# Mutating a nanobody against a glutaredoxin family protein

The target is a glutaredoxin family protein from a Planctomycetota bacterium.

Target sequence: MIPQTVAGVLYSRRGCHLCEQAEDLVAVLMPAVVIRDVDAEPATRMRYGDRVPVLEVDGAVVMEGRFDERALAAWLAVRTTTRG

Starting nanobody, numbered sequentially like the target: QVQLVESGGGLVQAGGSLRLSCAASGRTSSIRGMGWFRQAPGKEREFVAAIFSRTGGIYYADSVKGRFTISRDNAKNTVYLQMNSLKPEDTAVYYCAAIVLPYEGYTYTTPKFYWGQGTQVTVSS

Predicted complex (target, then binder):
Amino acid sequence: MIPQTVAGVLYSRRGCHLCEQAEDLVAVLMPAVVIRDVDAEPATRMRYGDRVPVLEVDGAVVMEGRFDERALAAWLAVRTTTRG
Amino acid sequence: QVQLVESGGGLVQAGGSLRLSCAASGRTSSIRGMGWFRQAPGKEREFVAAIFSRTGGIYYADSVKGRFTISRDNAKNTVYLQMNSLKPEDTAVYYCAAIVLPYEGYTYTTPKFYWGQGTQVTVSS
């Protein structure tokens, strides 16, 4: 499995167990993703604060809540093929 | 800053086994995970395996699943890679990596990787 260069944003909150799992997974699979504190801006807190972790790529939510390695890897494989 | 020292590489026949070790020192409390990448001549560095201590997450590249096992000794800040059923295509320099998520203030971070100097693994037929 080669780390993907897909850029995006993972909205996260410190102390959130599911967020820590998502952070670790994107660090391995999508190291170009920026991890942002969902509470840093009122707009992102209102939009995603009760949904974290939220992975957003190209303005669309790809995955949220409980992150699944197999599902995320499958999404990446399809995206890489269609964008290549 | 984090320093990593790999050991355990060598020459082995196809079908054989090797065990790599990597010890971390320095600011080890900042490490989220540790793992292994490899680079064959003329190719890009590729992910092999990673283990994260807080979450317990363990991840493998598809090419090594079922043959390689990553494990960790928390007391020594050391990770191991047990490589079984080795193939000539596993020949590469294996690099230990430490994965750190350094926040800049409170608002964002990206993964930062610290690398060892590498250990050569050569699998002959």
């Amino acid at each position: 499995m080669i780390p993907q260069t897909v850029a995006g944003v993972l909205y996260s909150r410190r102390g959130c167990h599911l967020c820590e799992q998502a952070e670790d997974l994107v660090a391995v699979l999508m190291p170009a993703v920026v991890i942002r504190d969902v509470d840093a801006e009122p707009a992102t807190r209102m939009r995603y604060g009760d949904r974290v972790p939220v992975l957003e790529v190209d303005g669309a939510v790809v995955m949220e809540g409980r992150f699944d390695e197999r599902a995320l890897a499958a999404w990446l494989a399809v995206r890489t093929t269609t964008r290549g | 800053q984090v320093q990593l020292v790999e050991s355990g590489g060598g020459l082995v026949q196809a079908g054989g086994s090797l065990r790599l070790s990597c010890a971390a020192s320095g600011r080890t409390s900042s490490i989220r995970g540790m793992g292994w990448f490899r680079q064959a001549p003329g190719k890009e560095r590729e992910f092999v395996a990673a283990i994260f201590s807080r979450t317990g997450g363990i991840y493998y590249a598809d090419s090594v699943k079922g043959r390689f096992t990553i494990s960790r000794d928390n007391a020594k800040n050391t990770v191991y890679l047990q490589m079984n059923s080795l193939k000539p295509e596993d020949t590469a320099v294996y690099y230990c990596a430490a994965i750190v998520l350094p926040y800049e203030g409170y608002t964002y971070t990206t993964p930062k990787f610290y690398w060892g100097q590498g250990t050569q693994v050569t699998v002959s037929s």

All structures and outcomes here come from computational predictions, and none has been measured.

## 1. T55Q and Y106D

The T55Q/Y106D mutant is predicted to perform worse against the target than the starting design, our first incumbent. In CDR2, T55 hydrogen-bonds to target D24 and rests against E20 and Q21. The longer glutamine instead touches H17 and bonds to E20. In CDR3, Y106 only grazes target D37, and aspartate finds no stable partner. Losing the D24 bond may be the cost, but the two mutations cannot be separated.

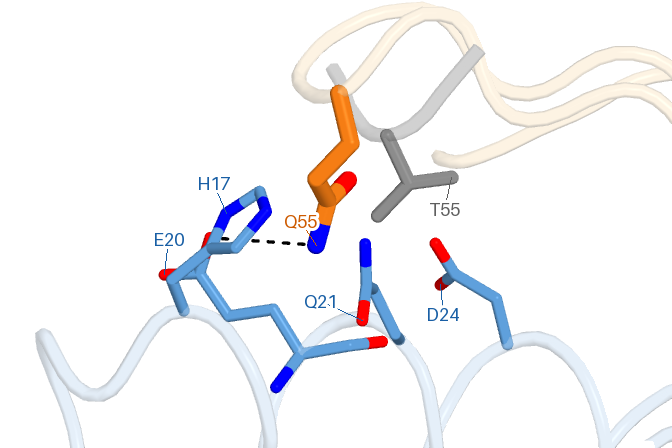
T55Q near target H17, E20, Q21 and D24, with the old side chain gray, the new one orange and target residues blue. Only one of the repeated predictions is pictured each time, with dashes for its possible hydrogen bonds; a bond that most other predictions lack is treated as absent in the text.

## 2. P111I

P111I likely makes the nanobody a tighter binder than the incumbent. The CDR3 proline lies against target A27 and P31. Isoleucine keeps both and also reaches V26 and I35, although binder T110 loses touch with V34. A branched hydrocarbon side chain probably fills this nonpolar patch more completely. This mutant becomes the incumbent.

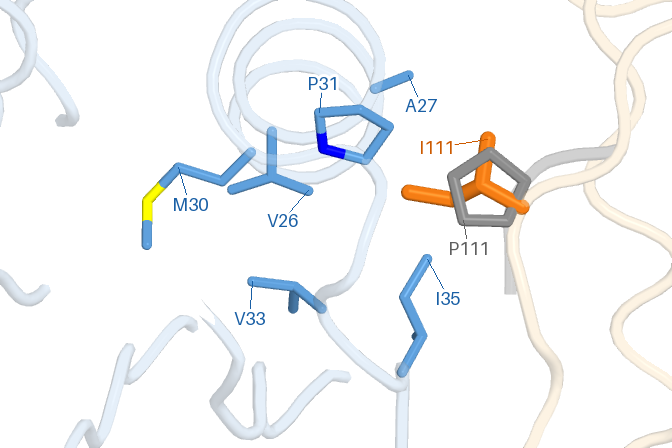
P111I among target V26, A27, P31 and I35.

## 3. F113V

With F113V, the binder is expected to bind less tightly. The CDR3 phenylalanine leans on target P31, a favorable pairing of aromatic and proline rings. Valine seems too short to reach and makes no lasting contact. Binder L101 also slips off target E23, and a new contact between framework E46 and target I2 evidently does not compensate.

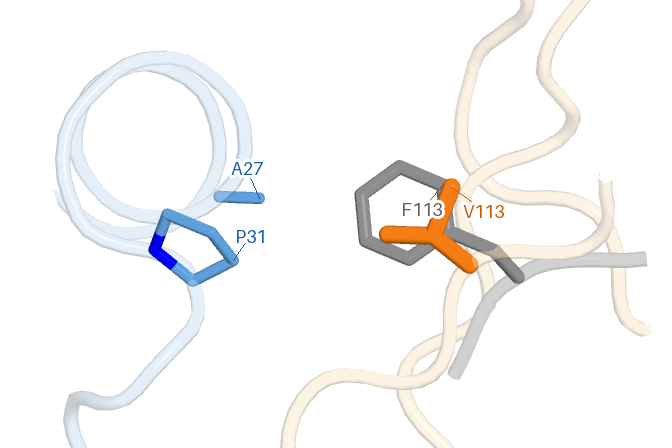
F113V beside target A27 and P31.

## 4. E104W and I111W

In the prediction, the E104W/I111W mutant performs on a par with the incumbent. CDR3 residue E104 has no steady partner, whereas tryptophan there spreads over target S12, R13, R14, I35 and D37. W111 keeps A27 and adds E23 but gives up V26, P31 and I35, while binder L101 loses its hold on E23 and I35. A gain at one site may offset a loss at the other. Neither mutation is kept.

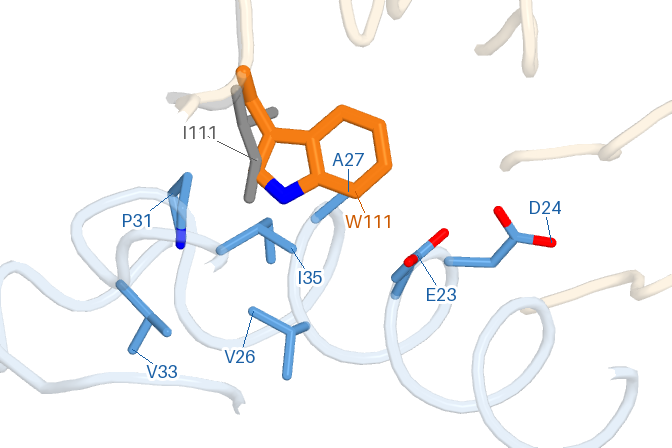
I111W with target E23, V26, A27, P31 and I35.

## 5. R54Y and T107F

Together, R54Y and T107F likely make a looser binder. R54 in CDR2 forms a salt bridge with target E20, which uncharged tyrosine can only lie against. In CDR3, F107 preserves threonine's backbone hydrogen bond to target D37 and adds contact with A40. The lost charge pair is a plausible cause, but the bulky phenylalanine could also contribute.

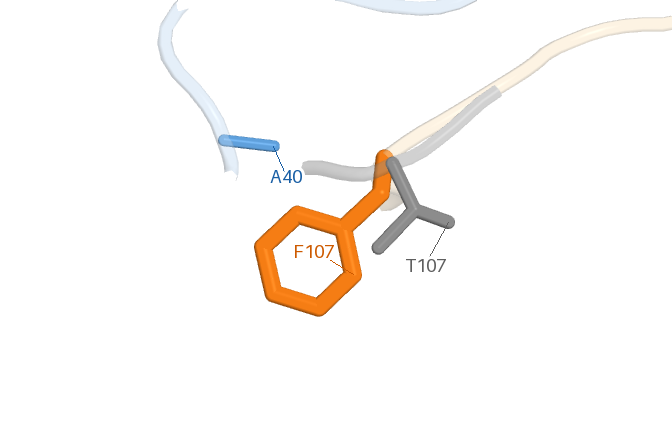
T107F next to target A40.

## 6. Y108L

With Y108L, the nanobody is expected to bind about as tightly, so the incumbent stays. This CDR3 position lies across V34 and R36 on a target strand, and leucine covers the same residues as tyrosine. Neither the aromatic ring nor its hydroxyl appears essential.

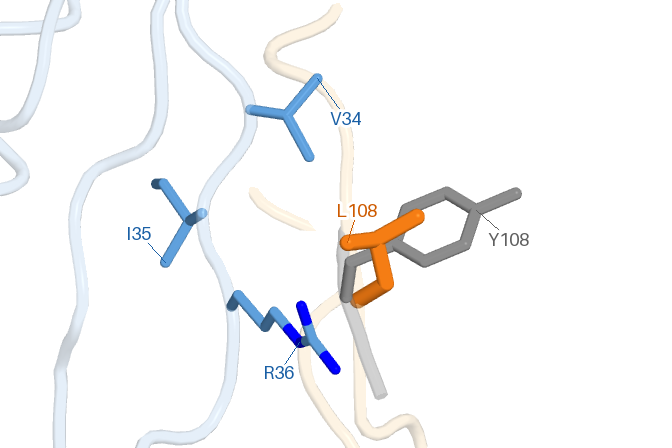
Y108L against target V34, I35 and R36.

## 7. E104D

The E104D mutant is predicted to match the incumbent and is not retained. The glutamate has no persistent contact, and the shorter aspartate merely brushes target R14. Opposite charges probably add little unless they settle into a stable pair.

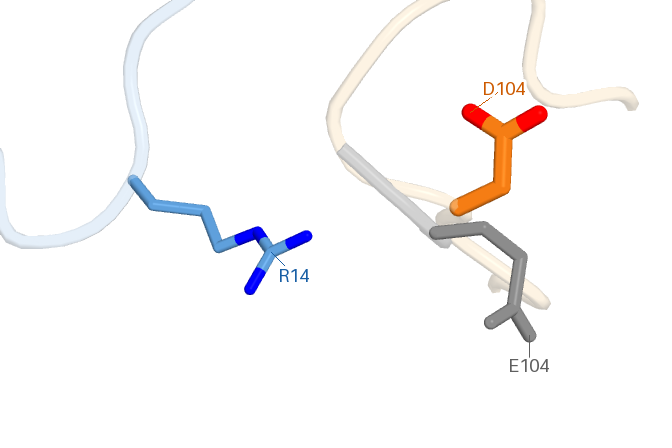
E104D near target R14.

## 8. T55I

T55I likely loosens binding relative to the incumbent. Isoleucine is branched like threonine and still touches target E20, but it loses Q21 and has no hydroxyl to offer D24. Binder R32 picks up some packing against E20. With position 55 changed alone, the result suggests that the hydrogen bond to D24 matters.

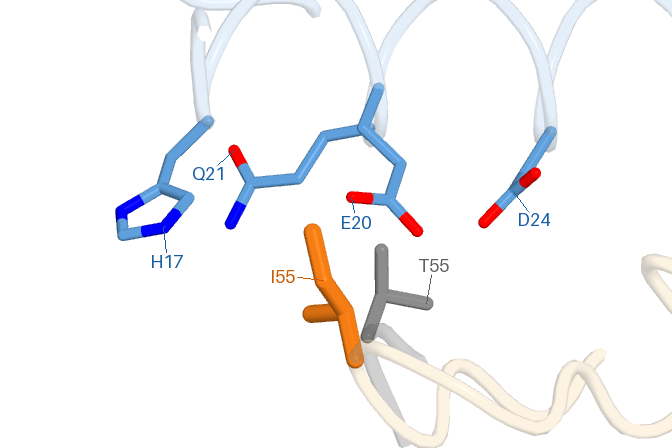
T55I facing target E20, Q21 and D24.

## 9. Y108R

With Y108R, the binder is expected to hold on about as tightly, and the incumbent is unchanged. Arginine contacts target V34 and R36 just as tyrosine does, despite sharing R36's positive charge. Its long hydrocarbon stem probably supplies the packing while the charged tip stays in water.

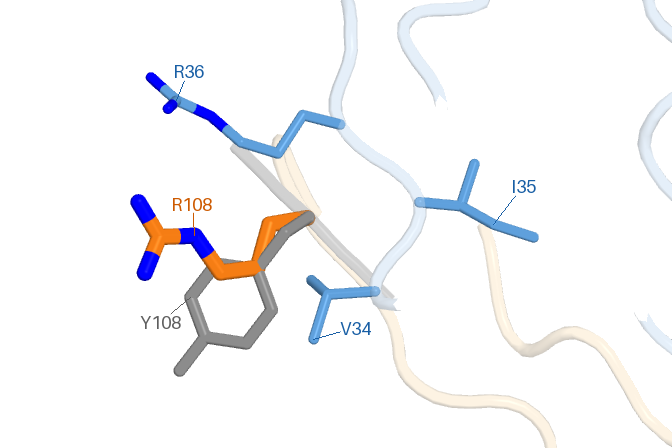
Y108R alongside target V34, I35 and R36.

## 10. R32H and Y103R

The R32H/Y103R mutant is predicted to fare worse than the incumbent. R32 in CDR1 forms salt bridges with target E23 and D24 and hydrogen-bonds to the E20 backbone. Y103 in CDR3 sits against target R14 and I35. Neither replacement keeps a steady contact. Binder R54 shifts its salt bridge from E20 to E23, and the backbone bond between binder T107 and target D37 disappears. With so much disturbed, neither mutation can be singled out.

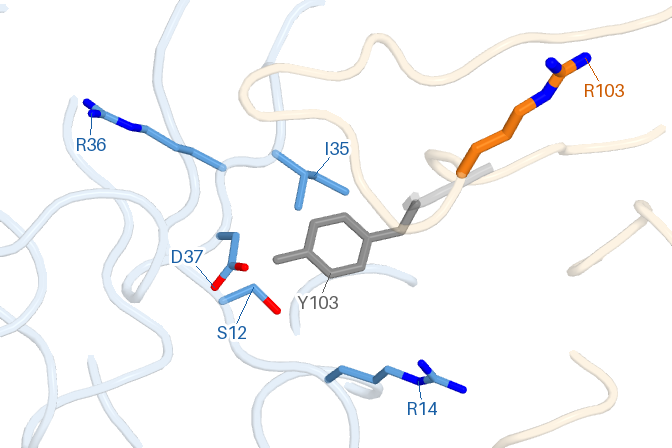
Y103R near target R14, I35 and D37.

## 11. F52W

F52W likely makes a far looser binder. The CDR2 phenylalanine sits against D24 and V28 on a target helix. With tryptophan, the complex cannot be placed with confidence, so there are no reliable new contacts to read. One inference is that the larger ring system does not fit a snug site.

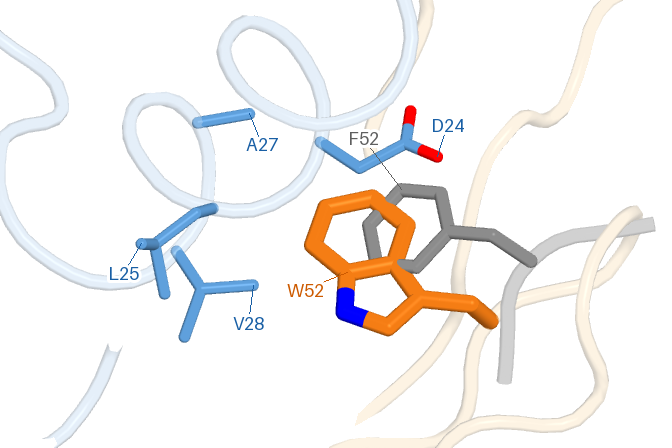
F52W with target D24, L25, A27 and V28.

## 12. G105R

With G105R, binding is expected to be about as tight as before, and the mutation is not adopted. This CDR3 glycine scarcely reaches target R14, and arginine makes no consistent contact. The added side chain probably points into solvent, where its size and charge matter little.

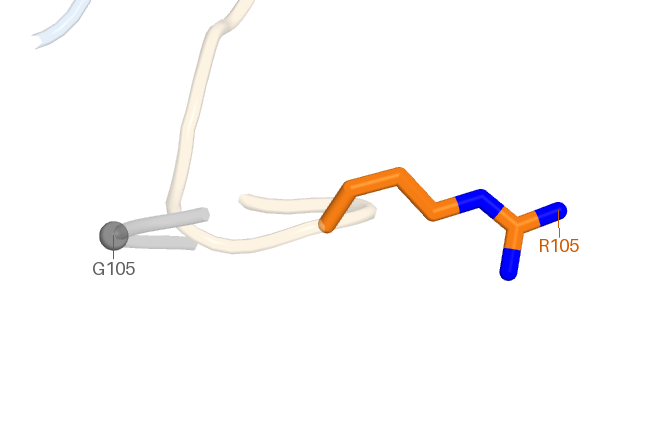
G105R, with the old binder laid onto the new pose and no target residue close enough to draw.

## 13. T107G and F113Y

The T107G/F113Y mutant is predicted to outperform the incumbent. G107 retains the backbone hydrogen bond to target D37, which needs no side chain. Y113 trades contact with target P31 for a hydrogen bond to the A27 backbone, presumably through its hydroxyl. Binder L101 loses contact with target E23. The new bond is an appealing explanation, though this pair alone cannot assign credit. Both mutations enter the incumbent.

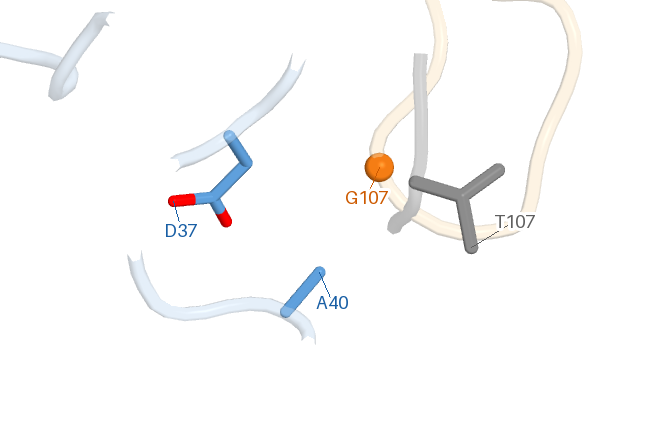
T107G beside target D37 and A40.

## 14. T55S

T55S likely makes the nanobody a looser binder. Serine preserves the hydrogen bond to target D24 but, lacking threonine's methyl group, no longer packs against E20. Compare isoleucine, which keeps that packing and loses the bond. Threonine seems to suit this site because it provides both in a compact side chain.

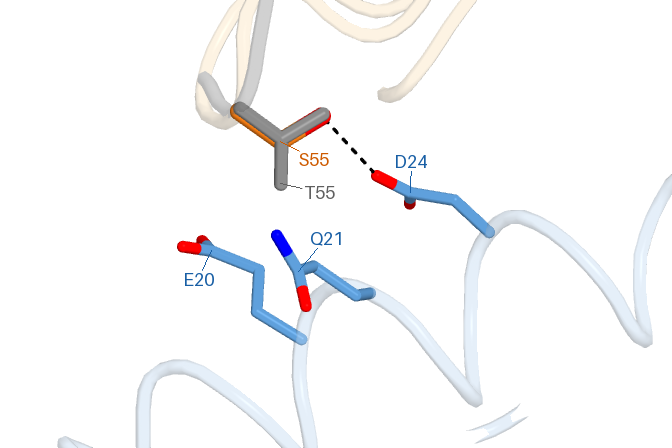
T55S facing target E20, Q21 and D24.

## 15. R54K

With R54K, the binder is expected to bind more tightly. Lysine maintains the salt bridge to target E20 and also packs against that residue. Its slim, flexible chain may settle closer than arginine's broad head allows. Tyrosine at this position offers the packing without the charge, whereas lysine offers both. The mutation joins the incumbent.

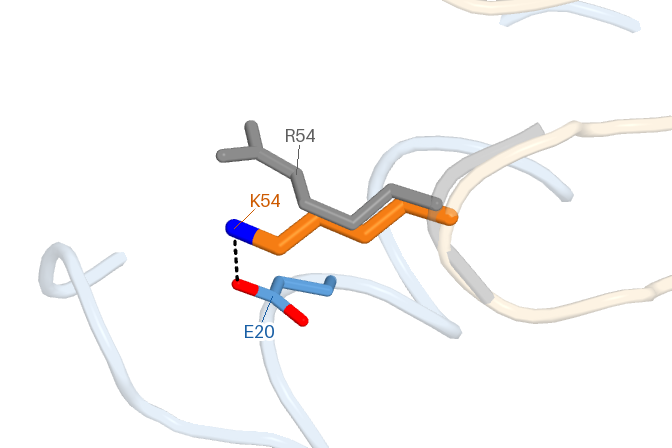
R54K next to target E20.

## 16. Y113F

The Y113F mutant is predicted to fall short of the incumbent. Removing the hydroxyl eliminates the hydrogen bond to the backbone of target A27, and the ring returns to P31. This reversal isolates position 113 and supports a real contribution from tyrosine in mutant 13. Whether T107G also helps remains open.

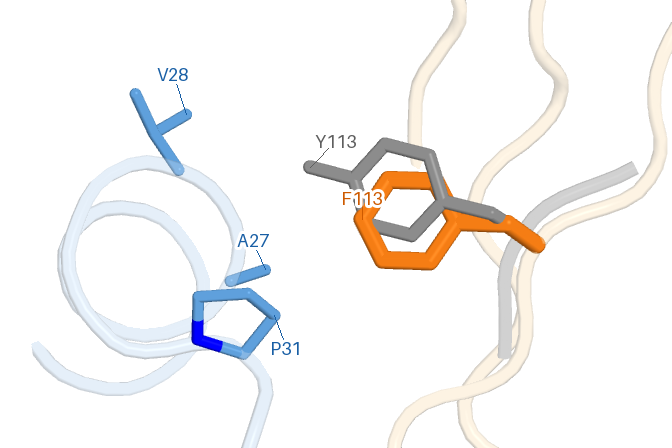
Y113F near target A27, V28 and P31.

## 17. R32N

R32N likely makes a much looser binder. Asparagine loses the salt bridges to target E23 and D24 and the hydrogen bond to the E20 backbone, with no stable contact in their place. Like histidine earlier, it probably lacks both the reach and the full positive charge that this acidic helix face calls for.

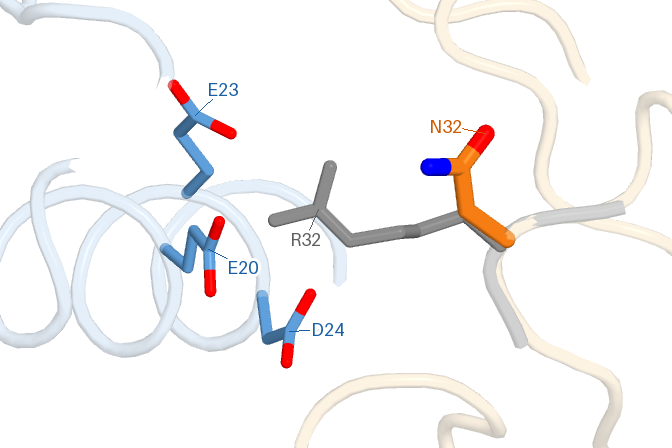
R32N opposite target E20, E23 and D24.

## 18. G107F

With G107F, the nanobody is expected to bind far less tightly. The backbone bond to target D37 survives, F107 gains contact with target A40, and binder Y103 gains contact with target R14. These contacts do not explain the drop. A bulky residue may strain the loop here, which would also fit the result for mutant 5.

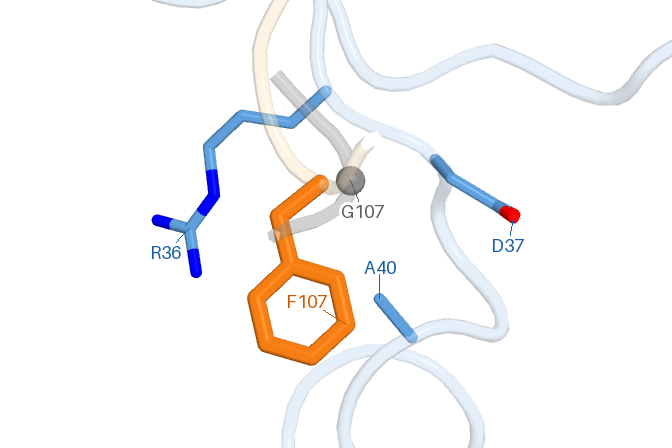
G107F by target R36, D37 and A40.

## 19. Y108D

The Y108D mutant is predicted to perform far worse than the incumbent. Aspartate still touches target V34 and R36, and even forms a salt bridge with R36. However, binder G107 loses its backbone bond to target D37, and framework F37 leaves target P3, despite small packing gains elsewhere. Tyrosine, leucine and arginine all offer more nonpolar surface. The short, charged aspartate may cover the strand poorly and pull the loop out of alignment.

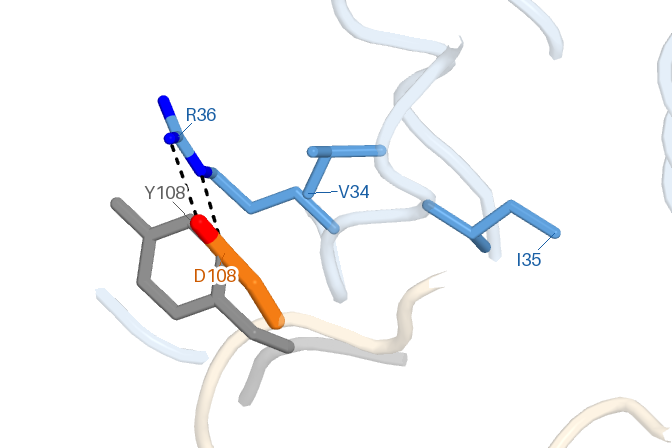
Y108D against target V34, I35 and R36.

## The final design

The best design is mutant 15, which carries R54K, T107G, P111I and F113Y. It is predicted to bind far better than the starting nanobody, with a confidently modelled interface.

Final sequence: QVQLVESGGGLVQAGGSLRLSCAASGRTSSIRGMGWFRQAPGKEREFVAAIFSKTGGIYYADSVKGRFTISRDNAKNTVYLQMNSLKPEDTAVYYCAAIVLPYEGYGYTTIKYYWGQGTQVTVSS

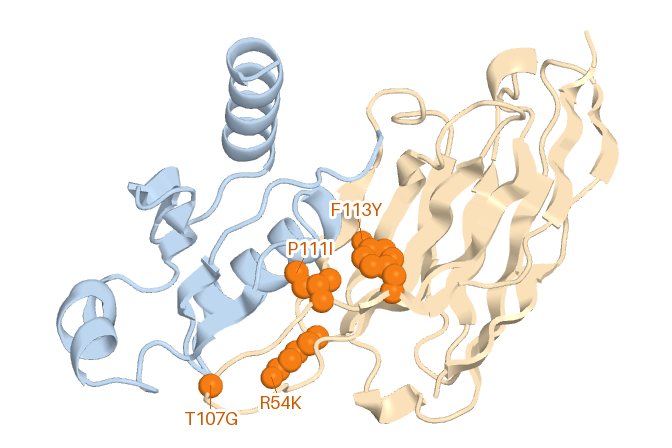
The final complex, with the target pale blue, the binder pale orange and side chains that differ from the start as orange spheres.

## What this target wants from a binder

On the acidic helix face formed by target E20, E23 and D24, the predictions favor positive charge with enough reach: arginine at binder position 32 and lysine at 54. They also favor threonine at 55, which both packs and hydrogen-bonds, and phenylalanine at 52 against target D24 and V28.

On the nonpolar patch of target V26, A27, P31 and I35, they favor isoleucine at binder position 111. Nearby, tyrosine at 113 can bond to the A27 backbone.

Along the target strand, the modelled binder uses backbone hydrogen bonds from G107 to target D37 and from T109 to target I35. Position 107 appears to suit a small residue, and 108 accepts tyrosine, leucine or arginine. The mutations tried at 104 and 105 bring no net gain.

The predictions argue against removing the charge at 32, enlarging 52 to tryptophan, replacing the threonine at 55, shrinking 113, or placing phenylalanine at 107 or aspartate at 108. An extra contact, even a salt bridge, seems to help only when the surrounding fit is preserved.